# Substitutions in a minibinder for molybdopterin-guanine dinucleotide biosynthesis protein B

The starting design is a 65-residue minibinder modelled against molybdopterin-guanine dinucleotide biosynthesis protein B from a Gemmatimonadota bacterium.

Target: MTPANPPVVCIIGRKNAGKTELTVALGAELNRRGYRVMTVKHGHGFQIDRPGRDSWRHRHEGGAARTVLAGPGTFAVIGAWSDEELPLSELVHRYLSDADIVLAEGFKDSPEPKVEVFREGPGLDPIFGADPGRDGRTIALVTDGQHATKAVPAFDPGDPDFVGRLTDLLEKRFLDGRSEKEGGAT

Starting binder: MTNFVLIANAKMKDKKTGIVTKNATFVAVADDDDPDDDPYEFEFEVGDHTVTITSDDDGVTVTIS

In silico complex, binder last:
């Protein structure tokens, strides 16, 4: 018995290209369409609580490794896990396996499909075009510029419908058969 | 040790855009260096607590209130 991971799509791009805005917008739209959407994001310099708080003292002085907050139907786990960094597929398998789709901001070198966000600027080029292996996993570009190619659909963030149209593509590619109403159901 | 936060099935507000997602599940994990990280501020309701996750050039901060 091997439960398959849900589809995972990575949102990649340069800093400040709009990755997070796109990830949030796509997630909200997929959620409005009735899908269970889950997201992953990474960062650096990770700090939990502030010095002088009771929870900070428990973690930094008392040795607690994790804090759990719980509410009706919701929880948060904050802290540390194993000594090894988990690859994206393992994070998804362990924590997000009940999603319909996972949006992962970053992870440009992972094997999962990519959507790249690119904002035009002096001397800037998109990530797409630099590595044939990664480029083969790119399924869409979100860009205001002239970098659209015949191999990859392009979406202009200036188009008021672009989030909906990109969501349609994700739905068709990864969620097909879930988005169409079957005729005659009561 | 890899630092992380997992928020399961919580109301999330993206403070930058005002977009609200009713049943968000979100994972943030530490990464050594990714110069392409966008800054963000997400606010989650977890029971009687608010968990705020802020990322900027100084890194990721998780605040519980």
């Amino acid at each position: 018995m091997t439960p398959a991971n849900p589809p995972v799509v990575c949102i990649i791009g340069r800093k400040n290209a709009g990755k997070t805005e796109l990830t949030v917008a796509l997630g909200a739209e997929l959620n409005r369409r009735g899908y269970r959407v889950m997201t992953v994001k990474h960062g650096h310099g990770f700090q939990i609580d502030r010095p002088g708080r009771d929870s900070w003292r428990h973690r930094h002085e008392g040795g607690a490794a994790r804090t759990v907050l719980a509410g009706p139907g919701t929880f948060a786990v904050i802290g540390a896990w194993s000594d090894e960094e988990l690859p994206l597929s393992e994070l998804v398998h362990r924590y997000l396996s009940d999603a319909d789709i996972v949006l992962a901001e970053g992870f440009k070198d992972s094997p999962e499909p990519k959507v790249e966000v690119f904002r035009e600027g002096p001397g800037l080029d998109p990530i797409f075009g630099a590595d044939p292996g990664r480029d083969g996993r790119t399924i869409a570009l979100v860009t205001d510029g002239q970098h659209a190619t015949k191999a990859v659909p392009a979406f202009d963030p200036g188009d008021p419908d672009f989030v909906g149209r990109l969501t349609d593509l994700l739905e068709k590619r990864f969620l097909d058969g879930r988005s169409e109403k079957e005729g005659g159901a009561t | 040790m890899t630092n992380f936060v997992l928020i399961a099935n919580a109301k999330m507000k993206d403070k930058k855009t005002g977009i609200v997602t009713k049943n968000a599940t979100f994972v943030a994990v530490a990464d050594d260096d990714d110069p392409d990280d966008d800054p963000y501020e997400f606010e989650f309701e977890v029971g009687d607590h608010t968990v705020t996750i802020t990322s900027d050039d100084d890194g990721v901060t998780v605040t519980i209130s």

Three binder strands pair with the target's backbone: strand 1 along target F75 to S82, strand 4 along target T39 to G43, and strand 7 along target H44 to D49. Side chains from all three gather around target F46, while acidic binder loops reach target K15 and K19.

All structures and effects here come from computation, with none measured by experiment. Each round alters the incumbent, the best design so far. Residues belong to the binder unless marked as the target's.

## Round 1: A30L, D36R and G47N

How do A30L, D36R and G47N affect binding?

Result: Unfavourably; predicted binding suffers. In its loop, R36 loses the aspartate's hydrogen bonds to target K15 and K19, perhaps because this basic patch repels arginine. L30 adds contact with target G43 and N47 with target G71, but the trio is dropped.

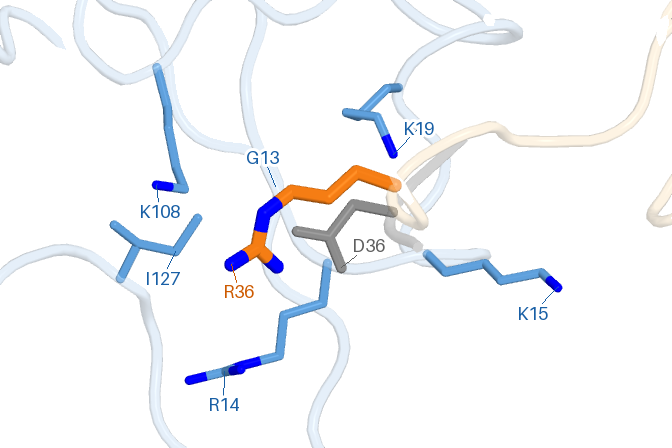
D36R near target R14, K15 and K19, with the old side chain gray, the new one orange and target residues blue. Each close-up shows one of several predicted models, with close polar atoms joined by dashes; the discussion ignores those that don't recur across predictions.

## Round 2: A8M and D36E

Would A8M with D36E hurt binding?

Result: Yes, the pair is predicted to hurt. M8 in strand 1 merely repeats alanine's contacts. E36 keeps its charge and hydrogen bonds but leaves target R14, and the salt bridge from D57 to target K15 breaks. Either substitution could be responsible, and neither is kept.

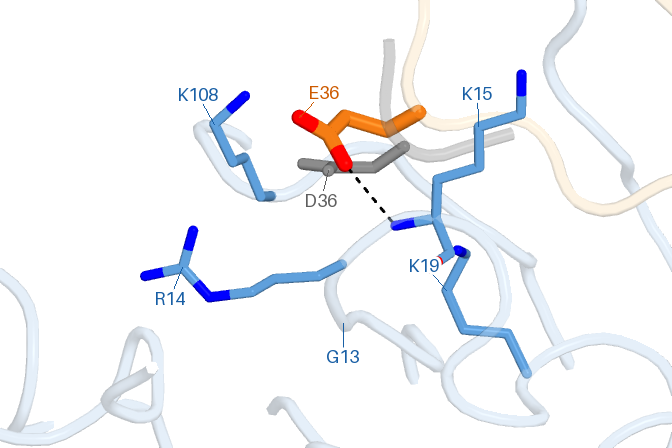
D36E beside target R14, K15 and K19.

## Round 3: V62T

If V62T is introduced, is binding predicted to drop?

Result: No, it is predicted to rise. Similar in shape to valine but more polar, threonine keeps strand 7 paired with target Q47 and D49 and still meets target I78, though it leaves target F46. D57 gains a hydrogen bond to target H44, which may contribute. V62T joins the incumbent.

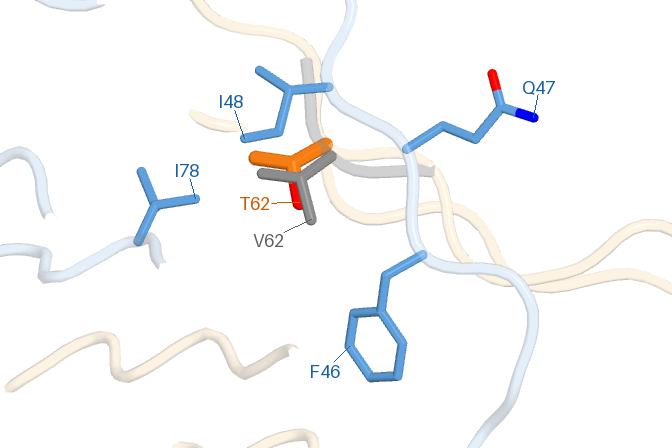
V62T among target F46, Q47, I48 and I78.

## Round 4: N9A

Does N9A make the association less stable?

Result: Yes, the modelled association is far less stable. N9 ties strand 1 to target G73 and T74 through hydrogen bonds. Alanine loses both, and neighbouring A8 loses its bond to target T74, suggesting that the asparagine's amide secures this stretch. N9 stays.

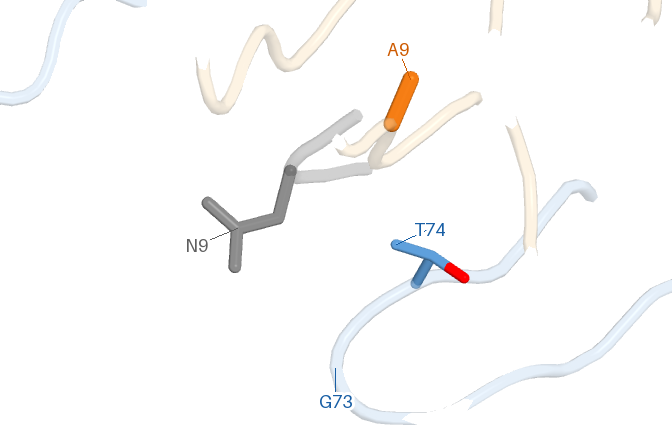
N9A next to target G73 and T74.

## Round 5: F4L

Does F4L raise binding?

Result: It doesn't; predicted binding is about flat. Leucine keeps strand 1 bonded to target G79 and resting against target W81, while exchanging contacts with target R66, V77 and A80 for target L91 and Y95. The trade seems even, and F4 remains.

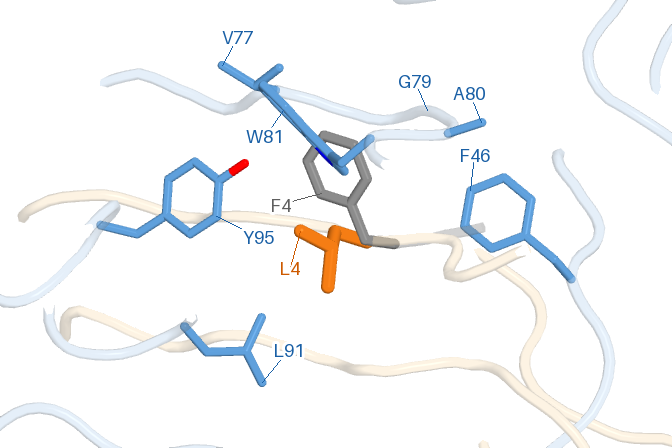
F4L with target V77, W81, L91 and Y95.

## Round 6: F26A and D58S

Are F26A and D58S a help, a hindrance or neither?

Result: A large predicted hindrance. Removing the ring from strand 4 ends its contact with target K41, and N9 loses its bond to target G73. Loop residue 58 has little contact in either form, so F26A is the likelier cause, though it is not tested alone. Both are discarded.

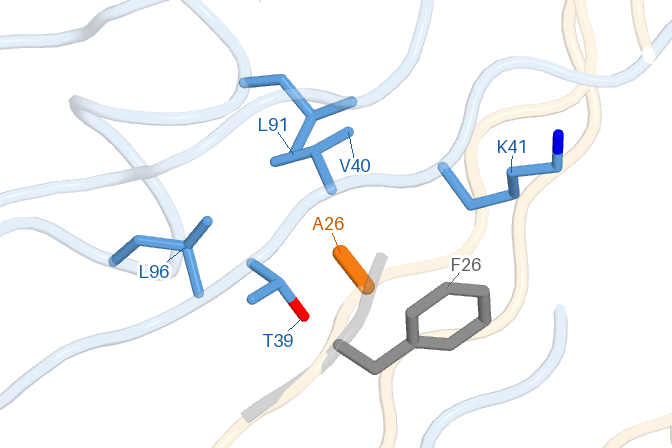
F26A near target T39, V40 and K41.

## Round 7: A28Q

What effect does A28Q have on binding?

Result: An unfavourable one; computed binding weakens. Glutamine in strand 4 gains a hydrogen bond to the backbone of target K41, but both it and V60 lose touch with target F46. The polar bond apparently fails to repay the lost nonpolar contact, and the incumbent stands.

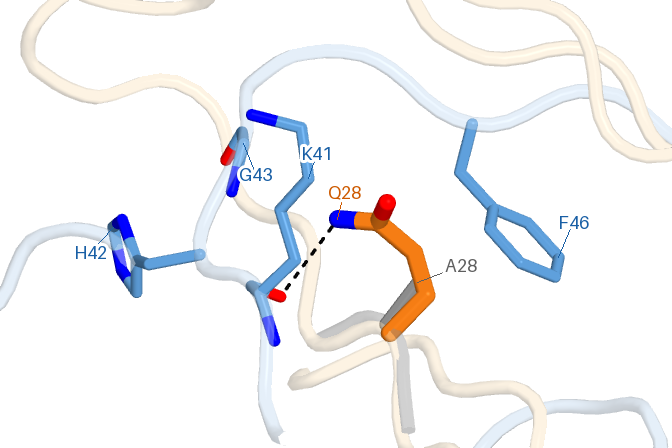
A28Q beside target K41, H42 and F46.

## Round 8: A8R

Would A8R hurt how the binder sticks?

Result: No, little real effect is expected. Arginine preserves the backbone bonds to target T74 and F75, adding a hydrogen bond to target Y95 and a salt bridge to target D98. The cost of ordering and desolvating a long charged side chain may cancel these gains. A8 is retained.

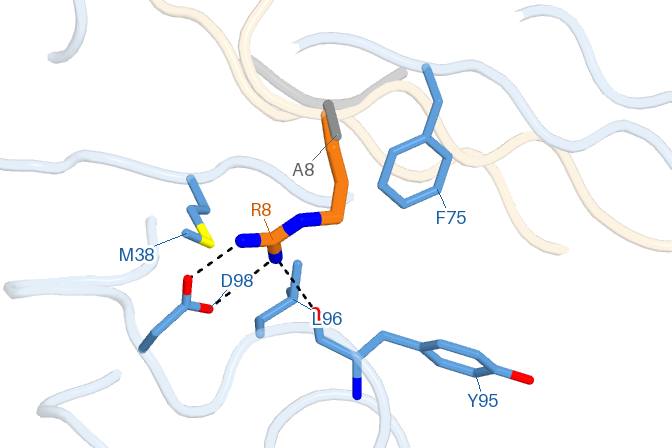
A8R with target F75, Y95 and D98.

## Round 9: V5M, T25W and D36E

With V5M, T25W and D36E in place, is binding predicted to drop?

Result: Yes, it is predicted to drop sharply. M5 loses the fit against target F46 and I78 that branched valine provides from strand 1. W25 reaches target R36 and E36 leans on target K15, but the bond from position 36 to target K19 disappears, as does contact between V29 and target L91. The blame cannot be apportioned, and none is kept.

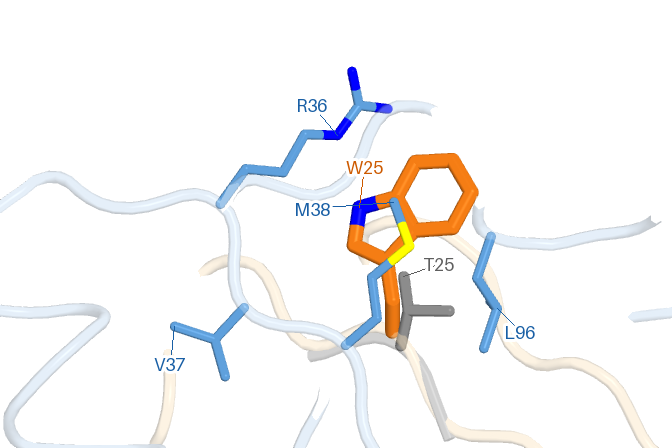
T25W near target R36, V37 and M38.

## Round 10: A10H, V46I and S65D

Do A10H, V46I and S65D destabilise the association?

Result: Yes, it is predicted to be much less stable. I46 in strand 5 broadens its contacts to target A70 and T74, H10 only grazes target T74, and D65 has no lasting partner. However, N9 loses both hydrogen bonds, as in round 4, which plausibly explains the fall. The incumbent is unchanged.

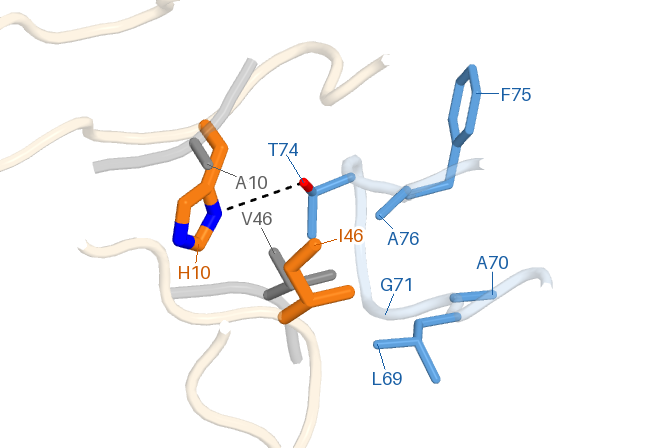
V46I and A10H with target L69, A70, T74 and F75.

## Round 11: P35L

Does P35L strengthen binding?

Result: It doesn't; it lowers predicted binding. Leucine only brushes target K15 and H44, and elsewhere A28 parts from target F46. Proline makes little contact itself, so the local contacts offer no clear explanation, but its rigidity may shape the loop. P35 stays.

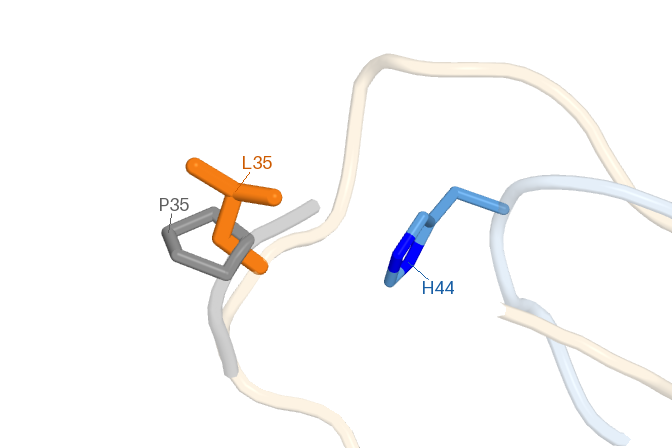
P35L beside target H44.

## Round 12: N9A, F26W and D37F

What is the verdict on N9A, F26W and D37F: help, hindrance or neither?

Result: A severe hindrance, by prediction. W26 spreads over target T39, V40 and K41, and loop residue F37 meets target G43 and H44, but A9 again forfeits the bonds to target G73 and T74. Given round 4, N9A could account for the loss, leaving the value of the aromatics unknown. All three are dropped.

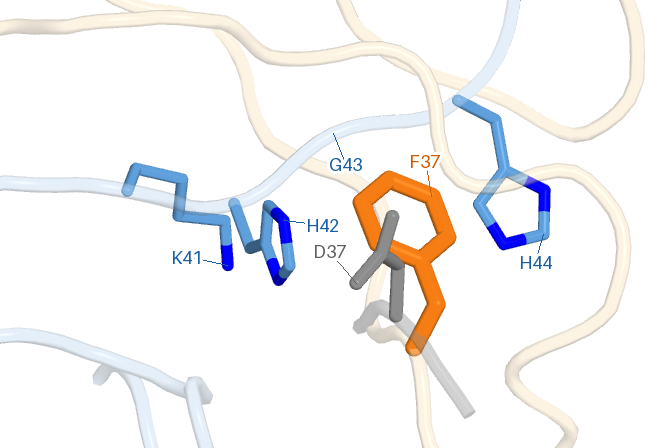
D37F near target H42, G43 and H44.

## Round 13: T21I and A28L

How do T21I and A28L change binding?

Result: Favourably; predicted binding improves. In strand 3, I21 extends along a target helix, touching target G27 and A28 as well as N31. Binder L28 reaches target K41 and H42 while holding target F46, which glutamine abandons in round 7. Added nonpolar contact probably helps, though neither substitution is isolated. Both enter the incumbent.

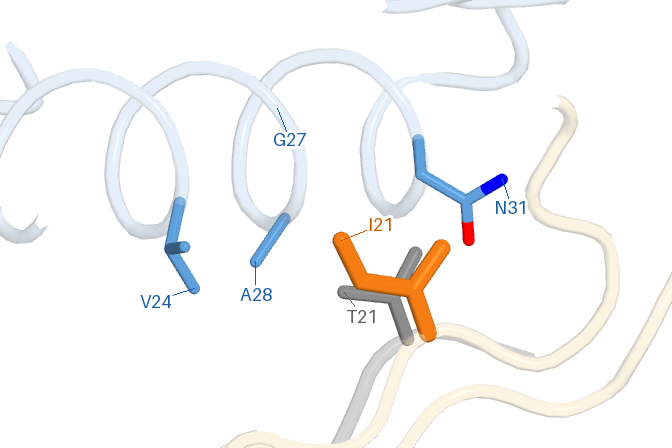
T21I against target G27, A28 and N31.

## Round 14: V46W and T61Q

Would V46W and T61Q weaken the binder's hold?

Result: Yes, they are predicted to hurt badly. W46 keeps target L69 and A70 but loses target T74, F75 and A76, and A8 no longer bonds to target T74. Tryptophan may be too bulky here, whereas position 61 in strand 7 hardly meets the target either way. Neither is adopted.

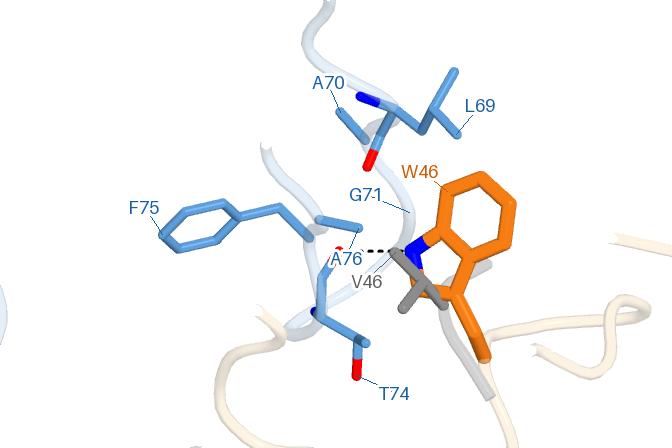
V46W with target L69, A70, T74, F75 and A76.

## Round 15: N3Y, F4M and T62V

Assuming N3Y, F4M and T62V are made, is binding predicted to fall?

Result: No, it is predicted to rise. In strand 1, Y3 gives up a hydrogen bond to target F46 but lies against target F46, G79 and A80, while M4 keeps target W81 and adds target Y95. V62 regains target F46. Since threonine wins in round 3, the reversal may either suit its new surroundings or be carried by its companions. All three are kept.

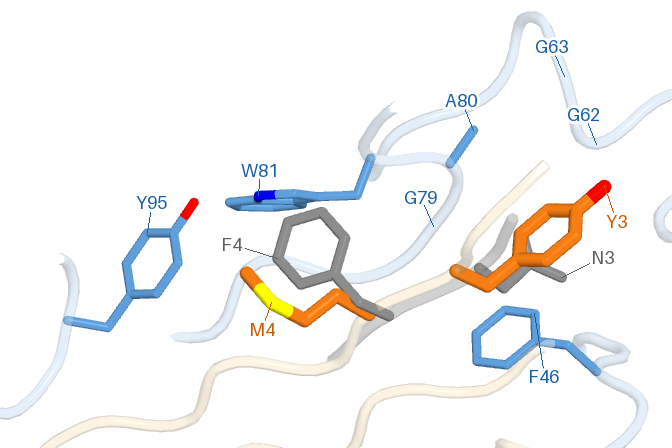
F4M and N3Y with target F46, G79, A80, W81 and Y95.

## Which design comes out best?

The round 15 design ranks highest, with far better predicted binding than the start and a confidently modelled interface. It carries N3Y, F4M, T21I and A28L, with position 62 back at valine.

Final binder: MTYMVLIANAKMKDKKTGIVIKNATFVLVADDDDPDDDPYEFEFEVGDHTVTITSDDDGVTVTIS

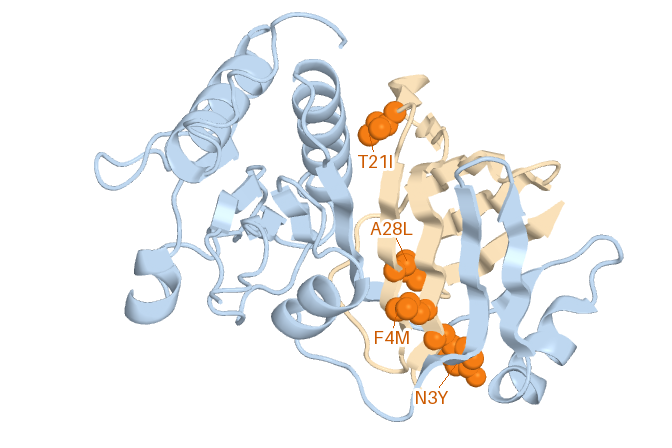
The final complex, with the target pale blue, the binder pale orange and side chains that differ from the start as orange spheres.

## What does this target want from a binder?

The predictions favour backbone pairing through strands 1, 4 and 7, with asparagine at position 9 holding target G73 and T74. They favour nonpolar contact around target F46 and I78, supplied by Y3, V5 and V62, although threonine also serves at 62. Position 4 accepts several hydrophobic side chains beside target W81, and proline is preferred to leucine at 35.

Evidence from combined substitutions points, less firmly, to isoleucine at 21 against the target helix, phenylalanine at 26 and leucine at 28 beside target K41, compact valine at 46, and aspartate at 36 near target K15 and K19.

The predictions argue against disturbing the N9 hydrogen bonds or placing glutamine at 28, and probably against enlarging positions 5 and 46 or removing the ring at 26. An extra hydrogen bond or salt bridge does not by itself ensure better predicted binding.